Client: The target is hydrogenase maturation factor HypA from Geobacter metallireducens: MHEMSITQSVVEICEKSAGGRRVLAVTLEIGDLSGVVPDAIEFCFEACTRDTLLEGARLVIERVPGRGECTSCGKEFPVRGYFDPCPACGAYGMRVVSGEELRVKELEVE

The starting design is a 66-residue minibinder: GFPDIFRNGNTYIIYFIYSMRWVEDENGRRVWRIRLEREEVDEDDEEELEEIIAEAEESFLALLRQ

This is the structural model for those sequences.
């Protein structure tokens, strides 16, 4: 399962960063354009953290809304997908400014 | 603490510690808050990879001096 593999990677990243300390909380950034389902990560988290420094840790998921910049007129606008035309000028073509995040942002350790 | 390097297809994913500080949690307990930074580098761009690793190591050493 895609989200299972992501969750396992989160555990690995956090354990390597924890310096041998118990992990109390993990914050993830998951962009709305990432294709990753936050609920599935939450579902996998308890199982993936068992017998690790993260066992019992609180999972915080921060959603990042999609935003794009029109390549024709430069206007920044909210996006829900890759095929939205610019609302200001009607051109297709945008640079994604945010919404593709999939990362461990921070952790709290004892 | 030093950079953690992962491979995803033709790219390297590098995680490194951006900042570490004591904070007080919701229960009044003092904990370390560790903020991570993530970089992606094409496997063929060895110069960029070396630059990111060096930056990450310098950042970590600076954190140890706090």
């Amino acid at each position: 399962m895609h989200e299972m593999s992501i969750t396992q990677s989160v555990v690995e990243i956090c354990e390597k960063s924890a310096g041998g300390r118990r992990v109390l909380a993990v914050t993830l950034e998951i962009g709305d354009l990432s294709g990753v389902v936050p609920d599935a990560i939450e579902f996998c988290f308890e199982a993936c953290t068992r017998d690790t420094l993260l066992e019992g840790a609180r999972l915080v998921i921060e959603r990042v809304p999609g935003r794009g910049e029109c390549t024709s007129c430069g206007k920044e606008f909210p996006v829900r997908g890759y095929f939205d035309p610019c609302p200001a000028c009607g051109a297709y073509g945008m640079r994604v400014v945010s919404g593709e995040e999939l990362r461990v942002k921070e952790l709290e350790v004892e | 603490g030093f950079p953690d390097i992962f491979r995803n297809g033709n790219t390297y994913i590098i995680y490194f510690i951006y900042s570490m500080r004591w904070v007080e949690d919701e229960n009044g307990r003092r904990v370390w808050r560790i903020r991570l930074e993530r970089e992606e580098v094409d496997e063929d761009d060895e110069e960029e990879l070396e630059e990111i690793i060096a930056e990450a190591e310098e950042s970590f050493l600076a954190l140890l001096r706090q």

Where do they meet?

Consultant: The binder's third strand pairs, backbone to backbone, with the target strand running from R103 to V109. That stretch offers hydrophobic V104, L107 and V109 and acidic E106 and E108, while a neighbouring target helix presents I13, K16 and S17. However plausible, all structures and binding effects here are predictions, not measurements.

Client: Binder V31 rests against target L24 and E108. True or false: V31->R would boost affinity.

Consultant: False; predicted affinity stays level. Arginine keeps both contacts and forms a salt bridge with target E108, but approaches the positive target R58. Attraction and repulsion may cancel. The starting design stays.

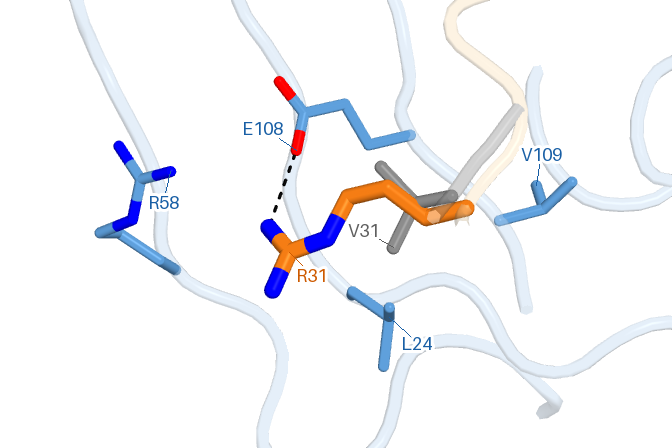
V31->R near target L24, R58, E108 and V109, with the old side chain gray, the new one orange and target residues blue. In every panel, a dashed line is a polar contact in that particular model; the description keeps to bonds found in a majority of the models.

Client: Binder L36 lies against target V104 and L107, with backbone hydrogen bonds to R103 and K105. Does the binder attach better after L36->Q?

Consultant: No, it is predicted to attach far less well, and no reliable bound arrangement emerges. A polar amide probably suits this hydrophobic patch poorly.

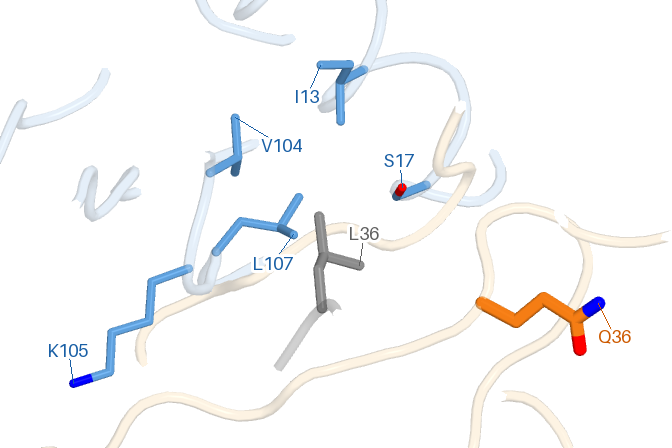
L36->Q, overlaid on the earlier pose, with target I13, S17, V104, K105 and L107.

Client: Binder Y15, on the second strand, contacts target I13, R103 and V104 and hydrogen-bonds to the V104 backbone. Does Y15->D make the binder stickier?

Consultant: No, less sticky in the prediction. Aspartate makes no lasting contact, and binder F6 loses target E12 and I13, although binder D4 gains a salt bridge with target K16. The short acid likely cannot fill the ring's place.

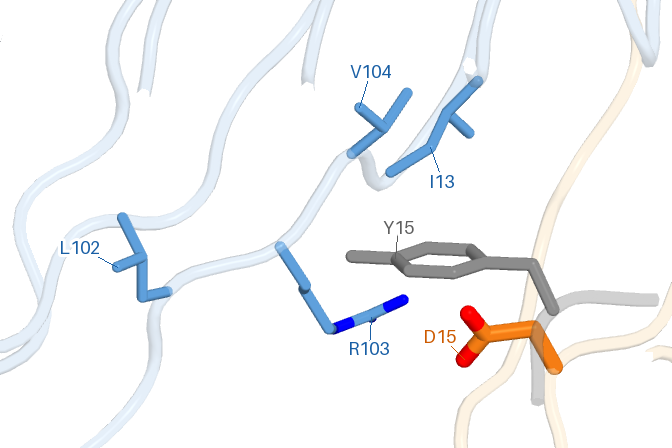
Y15->D with target I13, L102, R103 and V104.

Client: How does L36->Y, replacing the leucine against target V104 and L107, affect recognition?

Consultant: Predicted recognition suffers greatly, and the binder cannot be placed with confidence. Tyrosine may be too bulky, or its hydroxyl too polar. Together with glutamine, it suggests that both shape and hydrophobicity matter here.

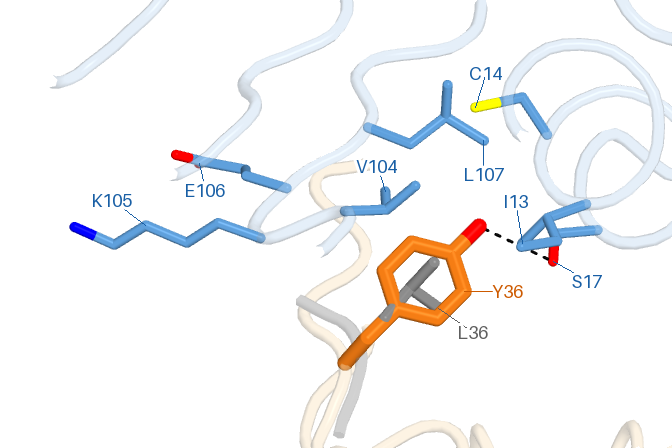
L36->Y among target residues including I13, S17, V104 and L107.

Client: Binder D4, on the first strand, touches target K16. True or false: D4->H would raise affinity.

Consultant: True, computed affinity goes up. Histidine contacts target E12 and I13 as well as K16, though binder F6 lets go of E12. The ring probably covers more of the helix, and removing an acid near target E12 may help. This becomes the best design so far.

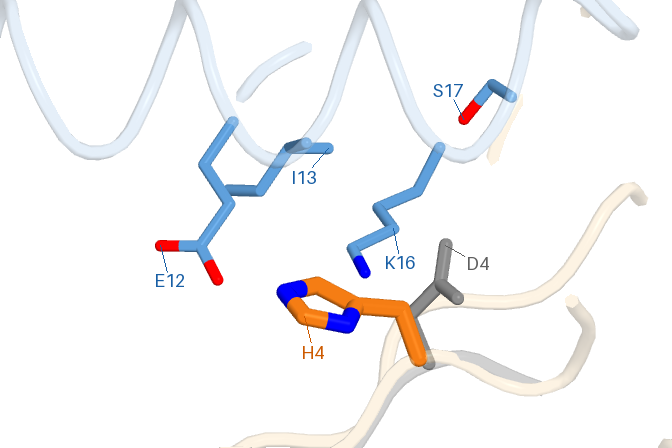
D4->H beside target E12, I13, K16 and S17.

Client: With H4 carried forward, does the binder attach better after N27->R, at a loop position with no stable target contact?

Consultant: No, it is expected to attach about as before. Arginine finds no lasting partner either, which likely explains the indifference. The mutation is not kept.

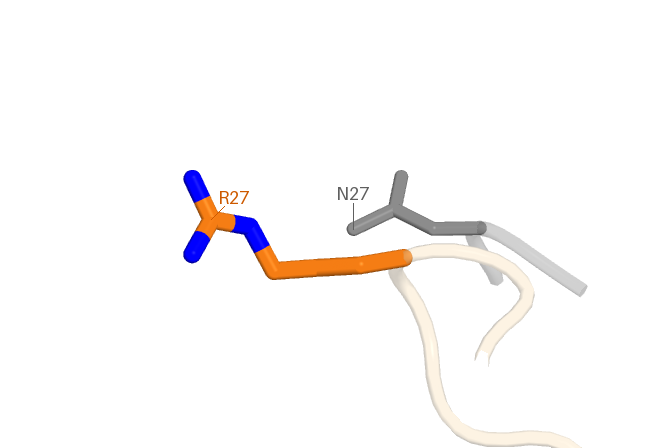
N27->R, with no target residue close enough to draw.

Client: Binder W32 leans on target R21 and V109 and pairs with the V109 backbone. Does W32->L make the binder stickier?

Consultant: Yes, it is predicted to be stickier. Leucine keeps the backbone pairing and the packing with target V109 but gives up R21, so the contacts don't explain the gain. The best design so far now carries H4 and L32.

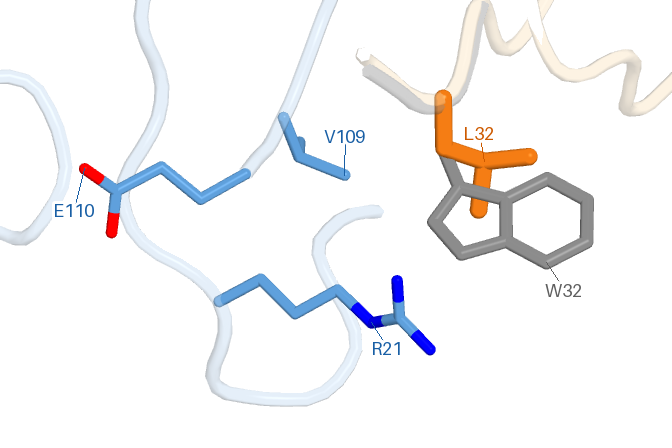
W32->L with target R21, V109 and E110.

Client: On that background, what happens to recognition when Y15->D removes the ring from target I13, R103 and V104?

Consultant: Modelled recognition suffers. Aspartate only grazes target I13, binder F6 loses I13, and binder L36 loses target L107. A new hydrogen bond from binder R38 to the target L102 backbone does not compensate. Tyrosine seems to support its neighbours' packing.

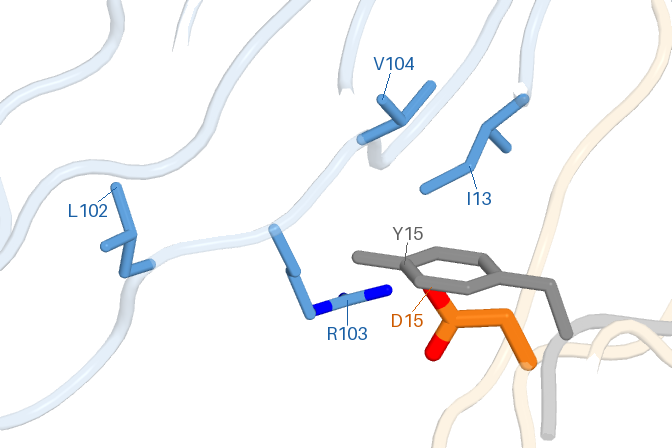
Y15->D beside target I13, L102, R103 and V104.

Client: Binder D25 has no persistent contact with the target. True or false: D25->N would boost affinity.

Consultant: False; predicted affinity is about level. Asparagine brushes target E108 and binder R29 reaches target L24, while binder H4 and R33 lose packing with target E12 and E108, respectively. These small trades may balance out, and D25 stays.

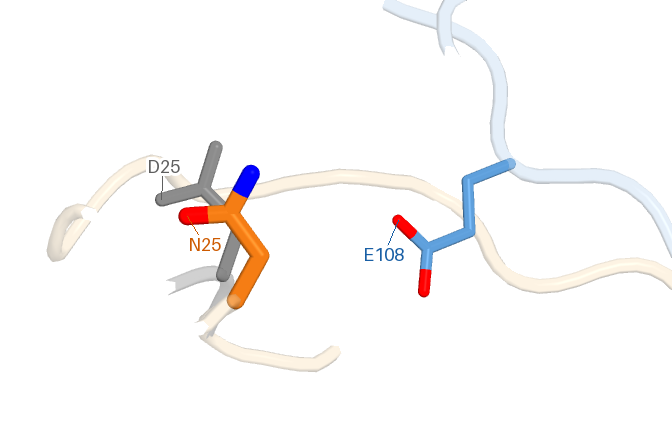
D25->N near target E108.

Client: Consider Y15->I, R33->E, L36->F and R38->M together. Binder Y15 and L36 cover the patch around target V104, binder R33 forms salt bridges with target E106 and E108, and binder R38 touches target R103. Does this design attach better?

Consultant: No, predicted attachment is far weaker, with no dependable placement on the target. Reversing a charge while reshaping the hydrophobic contacts could be responsible, but this design cannot single out one mutation.

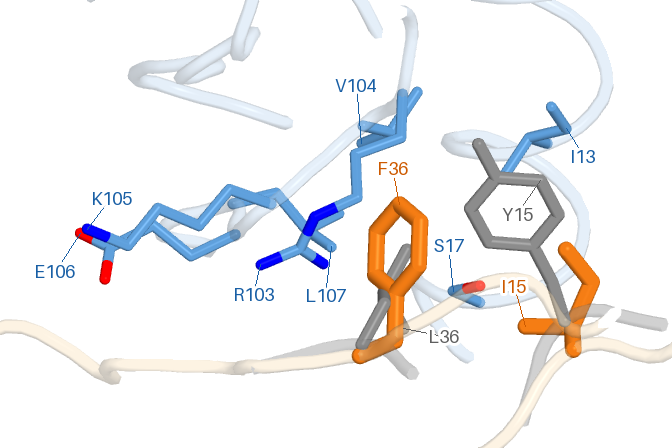
L36->F and Y15->I, overlaid on the earlier pose, with target I13, S17 and R103 through L107.

Client: Binder I34 sits against target L107 and V109 and pairs with the L107 backbone. Is the binder stickier with I34->W?

Consultant: No, it is computed to be far less sticky. Tryptophan keeps those contacts and adds target S17, A18 and R21, but binder H4 loses target E12 and I13, and binder V31 loses target E108. The large ring may wedge the surfaces apart, so touching more residues need not mean fitting better.

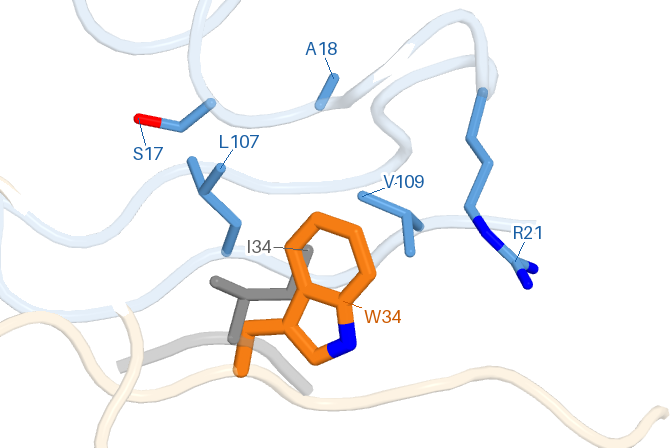
I34->W among target S17, A18, R21, L107 and V109.

Client: How does recognition respond to R33->E alone, replacing the arginine that bridges to target E106 and E108?

Consultant: It suffers severely in the prediction, which yields no convincing complex. Glutamate presumably faces repulsion from the acids that attract arginine. This mutation is damaging by itself, though that does not clear its companions in the earlier combination.

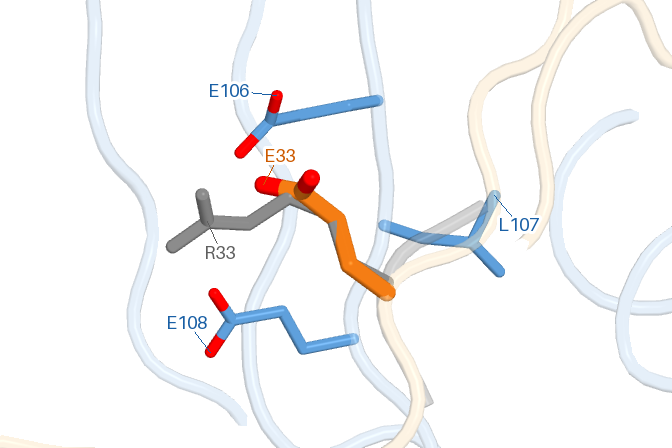
R33->E, overlaid on the earlier pose, with target E106, L107 and E108.

Client: True or false: V31->I, at the valine touching target L24 and E108, would increase affinity.

Consultant: False; expected affinity hardly moves. Isoleucine touches the same residues, and elsewhere binder F2 picks up target K16. With arginine also neutral here, the position looks tolerant. V31 is retained.

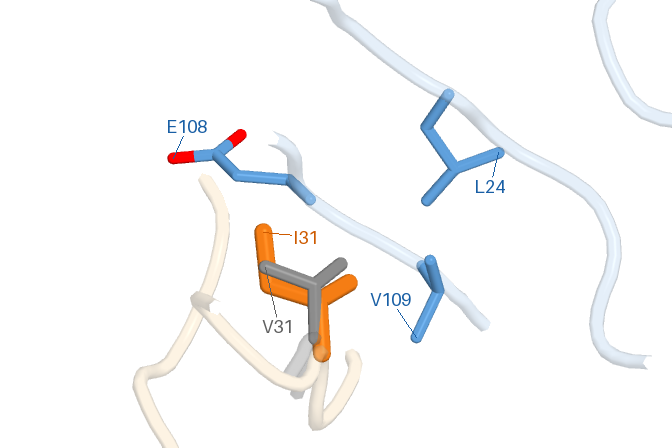
V31->I with target L24, E108 and V109.

Client: Take D25->N, N27->R, L32->W and E51->R together. Of the old residues, only binder L32 steadily touches the target, at V109. Does the binder attach better?

Consultant: Yes, it is predicted to attach better, making this the best design so far. Binder N25 hydrogen-bonds to target E108, binder R27 lies against target R58 despite their like charges, and the restored W32 regains target R21. Binder R51, in the helix, has no lasting target contact. Nearby, binder R29 gains target L24 and a salt bridge with E110, although binder V31 and R33 lose some packing.

The region around the loop may settle into a better fit, but no mutation earns the credit alone. D25->N and N27->R are each neutral separately, and L32->W undoes an earlier gain. All four are carried forward.

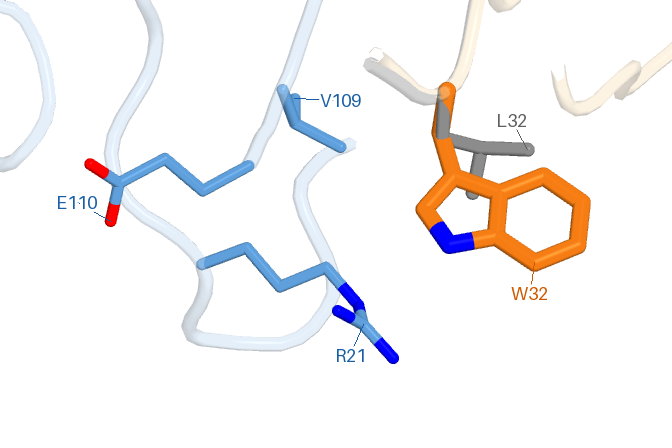
L32->W beside target R21, V109 and E110.

Client: Binder Y15 still contacts target I13, R103 and V104. Does Y15->D make this version stickier?

Consultant: No, it is again predicted to be less sticky. Aspartate scarcely reaches target I13, and binder F6 and L36 lose target I13 and L107, respectively. The changes around the loop apparently cannot substitute for the ring.

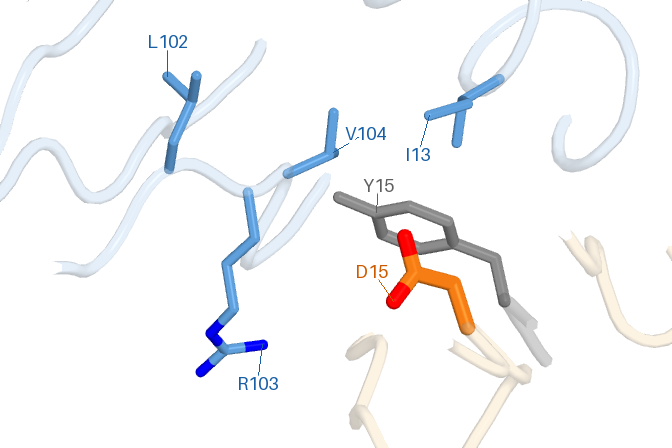
Y15->D near target I13, L102, R103 and V104.

Client: Binder I17, on the second strand, only skims target S17. What does I17->R do to recognition?

Consultant: Computed recognition falls sharply. Arginine finds no stable partner, and binder I34 and L36 both lose their packing against target L107. The isoleucine may support that hydrophobic cluster in a way a long, charged side chain cannot.

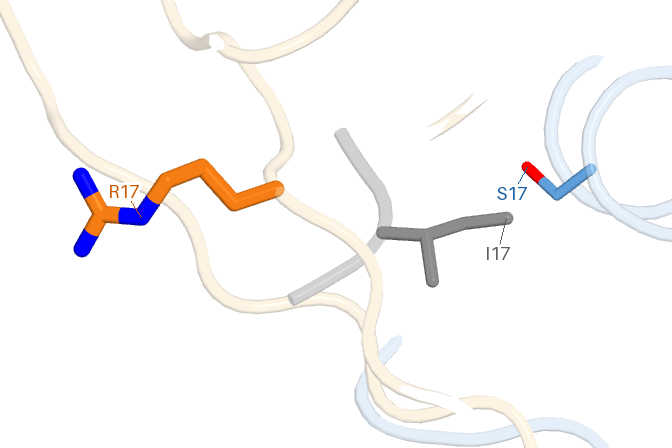
I17->R with target S17.

Client: True or false: I34->K, replacing the isoleucine against target L107 and V109, would boost affinity.

Consultant: False; predicted affinity drops steeply, and no trustworthy binding geometry remains. Burying a charge against those hydrophobic residues is probably costly. Since tryptophan also fares badly, the position seems to need a compact, nonpolar side chain.

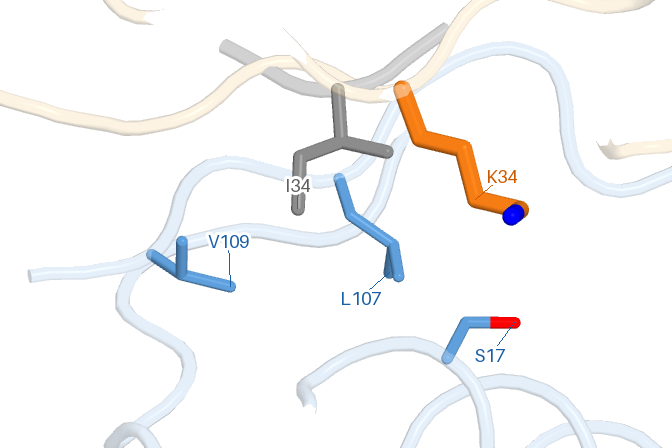
I34->K beside target S17, L107 and V109.

Client: What about F6->L, Y15->H, R27->W and L36->F together? Binder F6 touches target I13, binder R27 touches target R58, and binder Y15 and L36 cover target I13, R103, V104 and L107 between them. Does this design attach better?

Consultant: No, modelled attachment is far poorer. Yet binder H15 keeps the tyrosine's contacts, W27 still meets target R58, L6 adds target L102, and F36 spreads onto target I13 and S17. The contacts don't explain the loss. Crowding by phenylalanine would fit the L36->Y result, but its effect is not isolated.

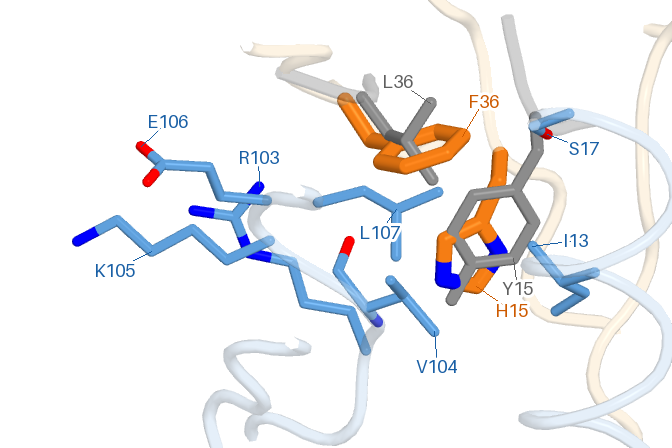
L36->F and Y15->H with target I13, S17 and R103 through L107.

Client: Binder W32 touches target R21 and V109, I34 touches target L107 and V109, R35 forms a salt bridge with target E106, and R38 meets target R103. Do W32->D, I34->Y, R35->K and R38->W together make the binder stickier?

Consultant: No, far less sticky by prediction, without a well-defined complex. A bulky ring at binder position 34 is a plausible cause, given I34->W, but any of these mutations along the pairing strand could contribute. None is kept.

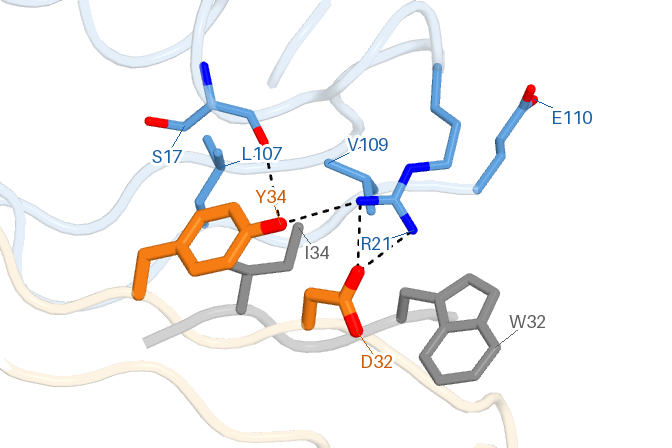
I34->Y and W32->D with target S17, R21, L107, V109 and E110.

Client: Which design is best overall?

Consultant: The one carrying D4->H, D25->N, N27->R and E51->R, with position 32 back at its original tryptophan. Its interface is confidently modelled, and it is predicted to bind far better than the start. Its sequence is: GFPHIFRNGNTYIIYFIYSMRWVENERGRRVWRIRLEREEVDEDDEEELERIIAEAEESFLALLRQ

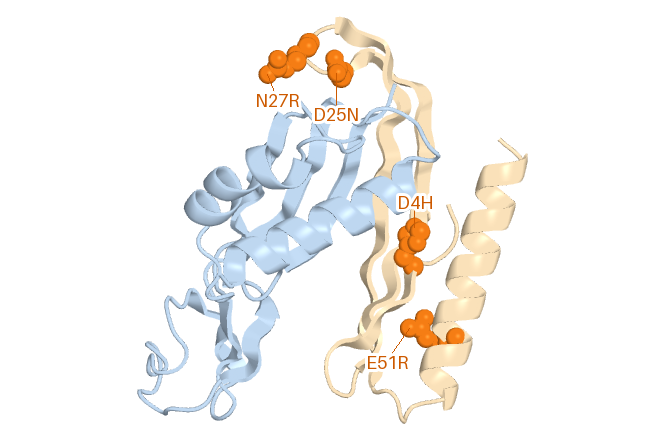
The whole final complex, with the target pale blue, the binder pale orange and side chains that differ from the start as orange spheres.

Client: What does this target want from a binder?

Consultant: The predictions favor an edge strand in which binder positions 32, 34 and 36 pair with the backbone of target V109, L107 and K105. Medium-sized aliphatic side chains, as in binder I34 and L36, suit the hydrophobic patch, apparently supported by binder I17. They also favor tyrosine at binder position 15, against target I13 and V104, and histidine over aspartate at position 4, against the target helix.

Facing target E106 and E108, they favor positive charge, supplied by binder R33 and R35, with the direct evidence coming from R33. Binder positions 31 and 32 allow more variety, while N25, R27 and R51 show a benefit only as part of a combination.

On the binder, the predictions argue against an acid at 15 or 33, a positive charge at 17 or 34, a polar side chain at 36, and large aromatic rings at 34 or 36, even where these add contacts.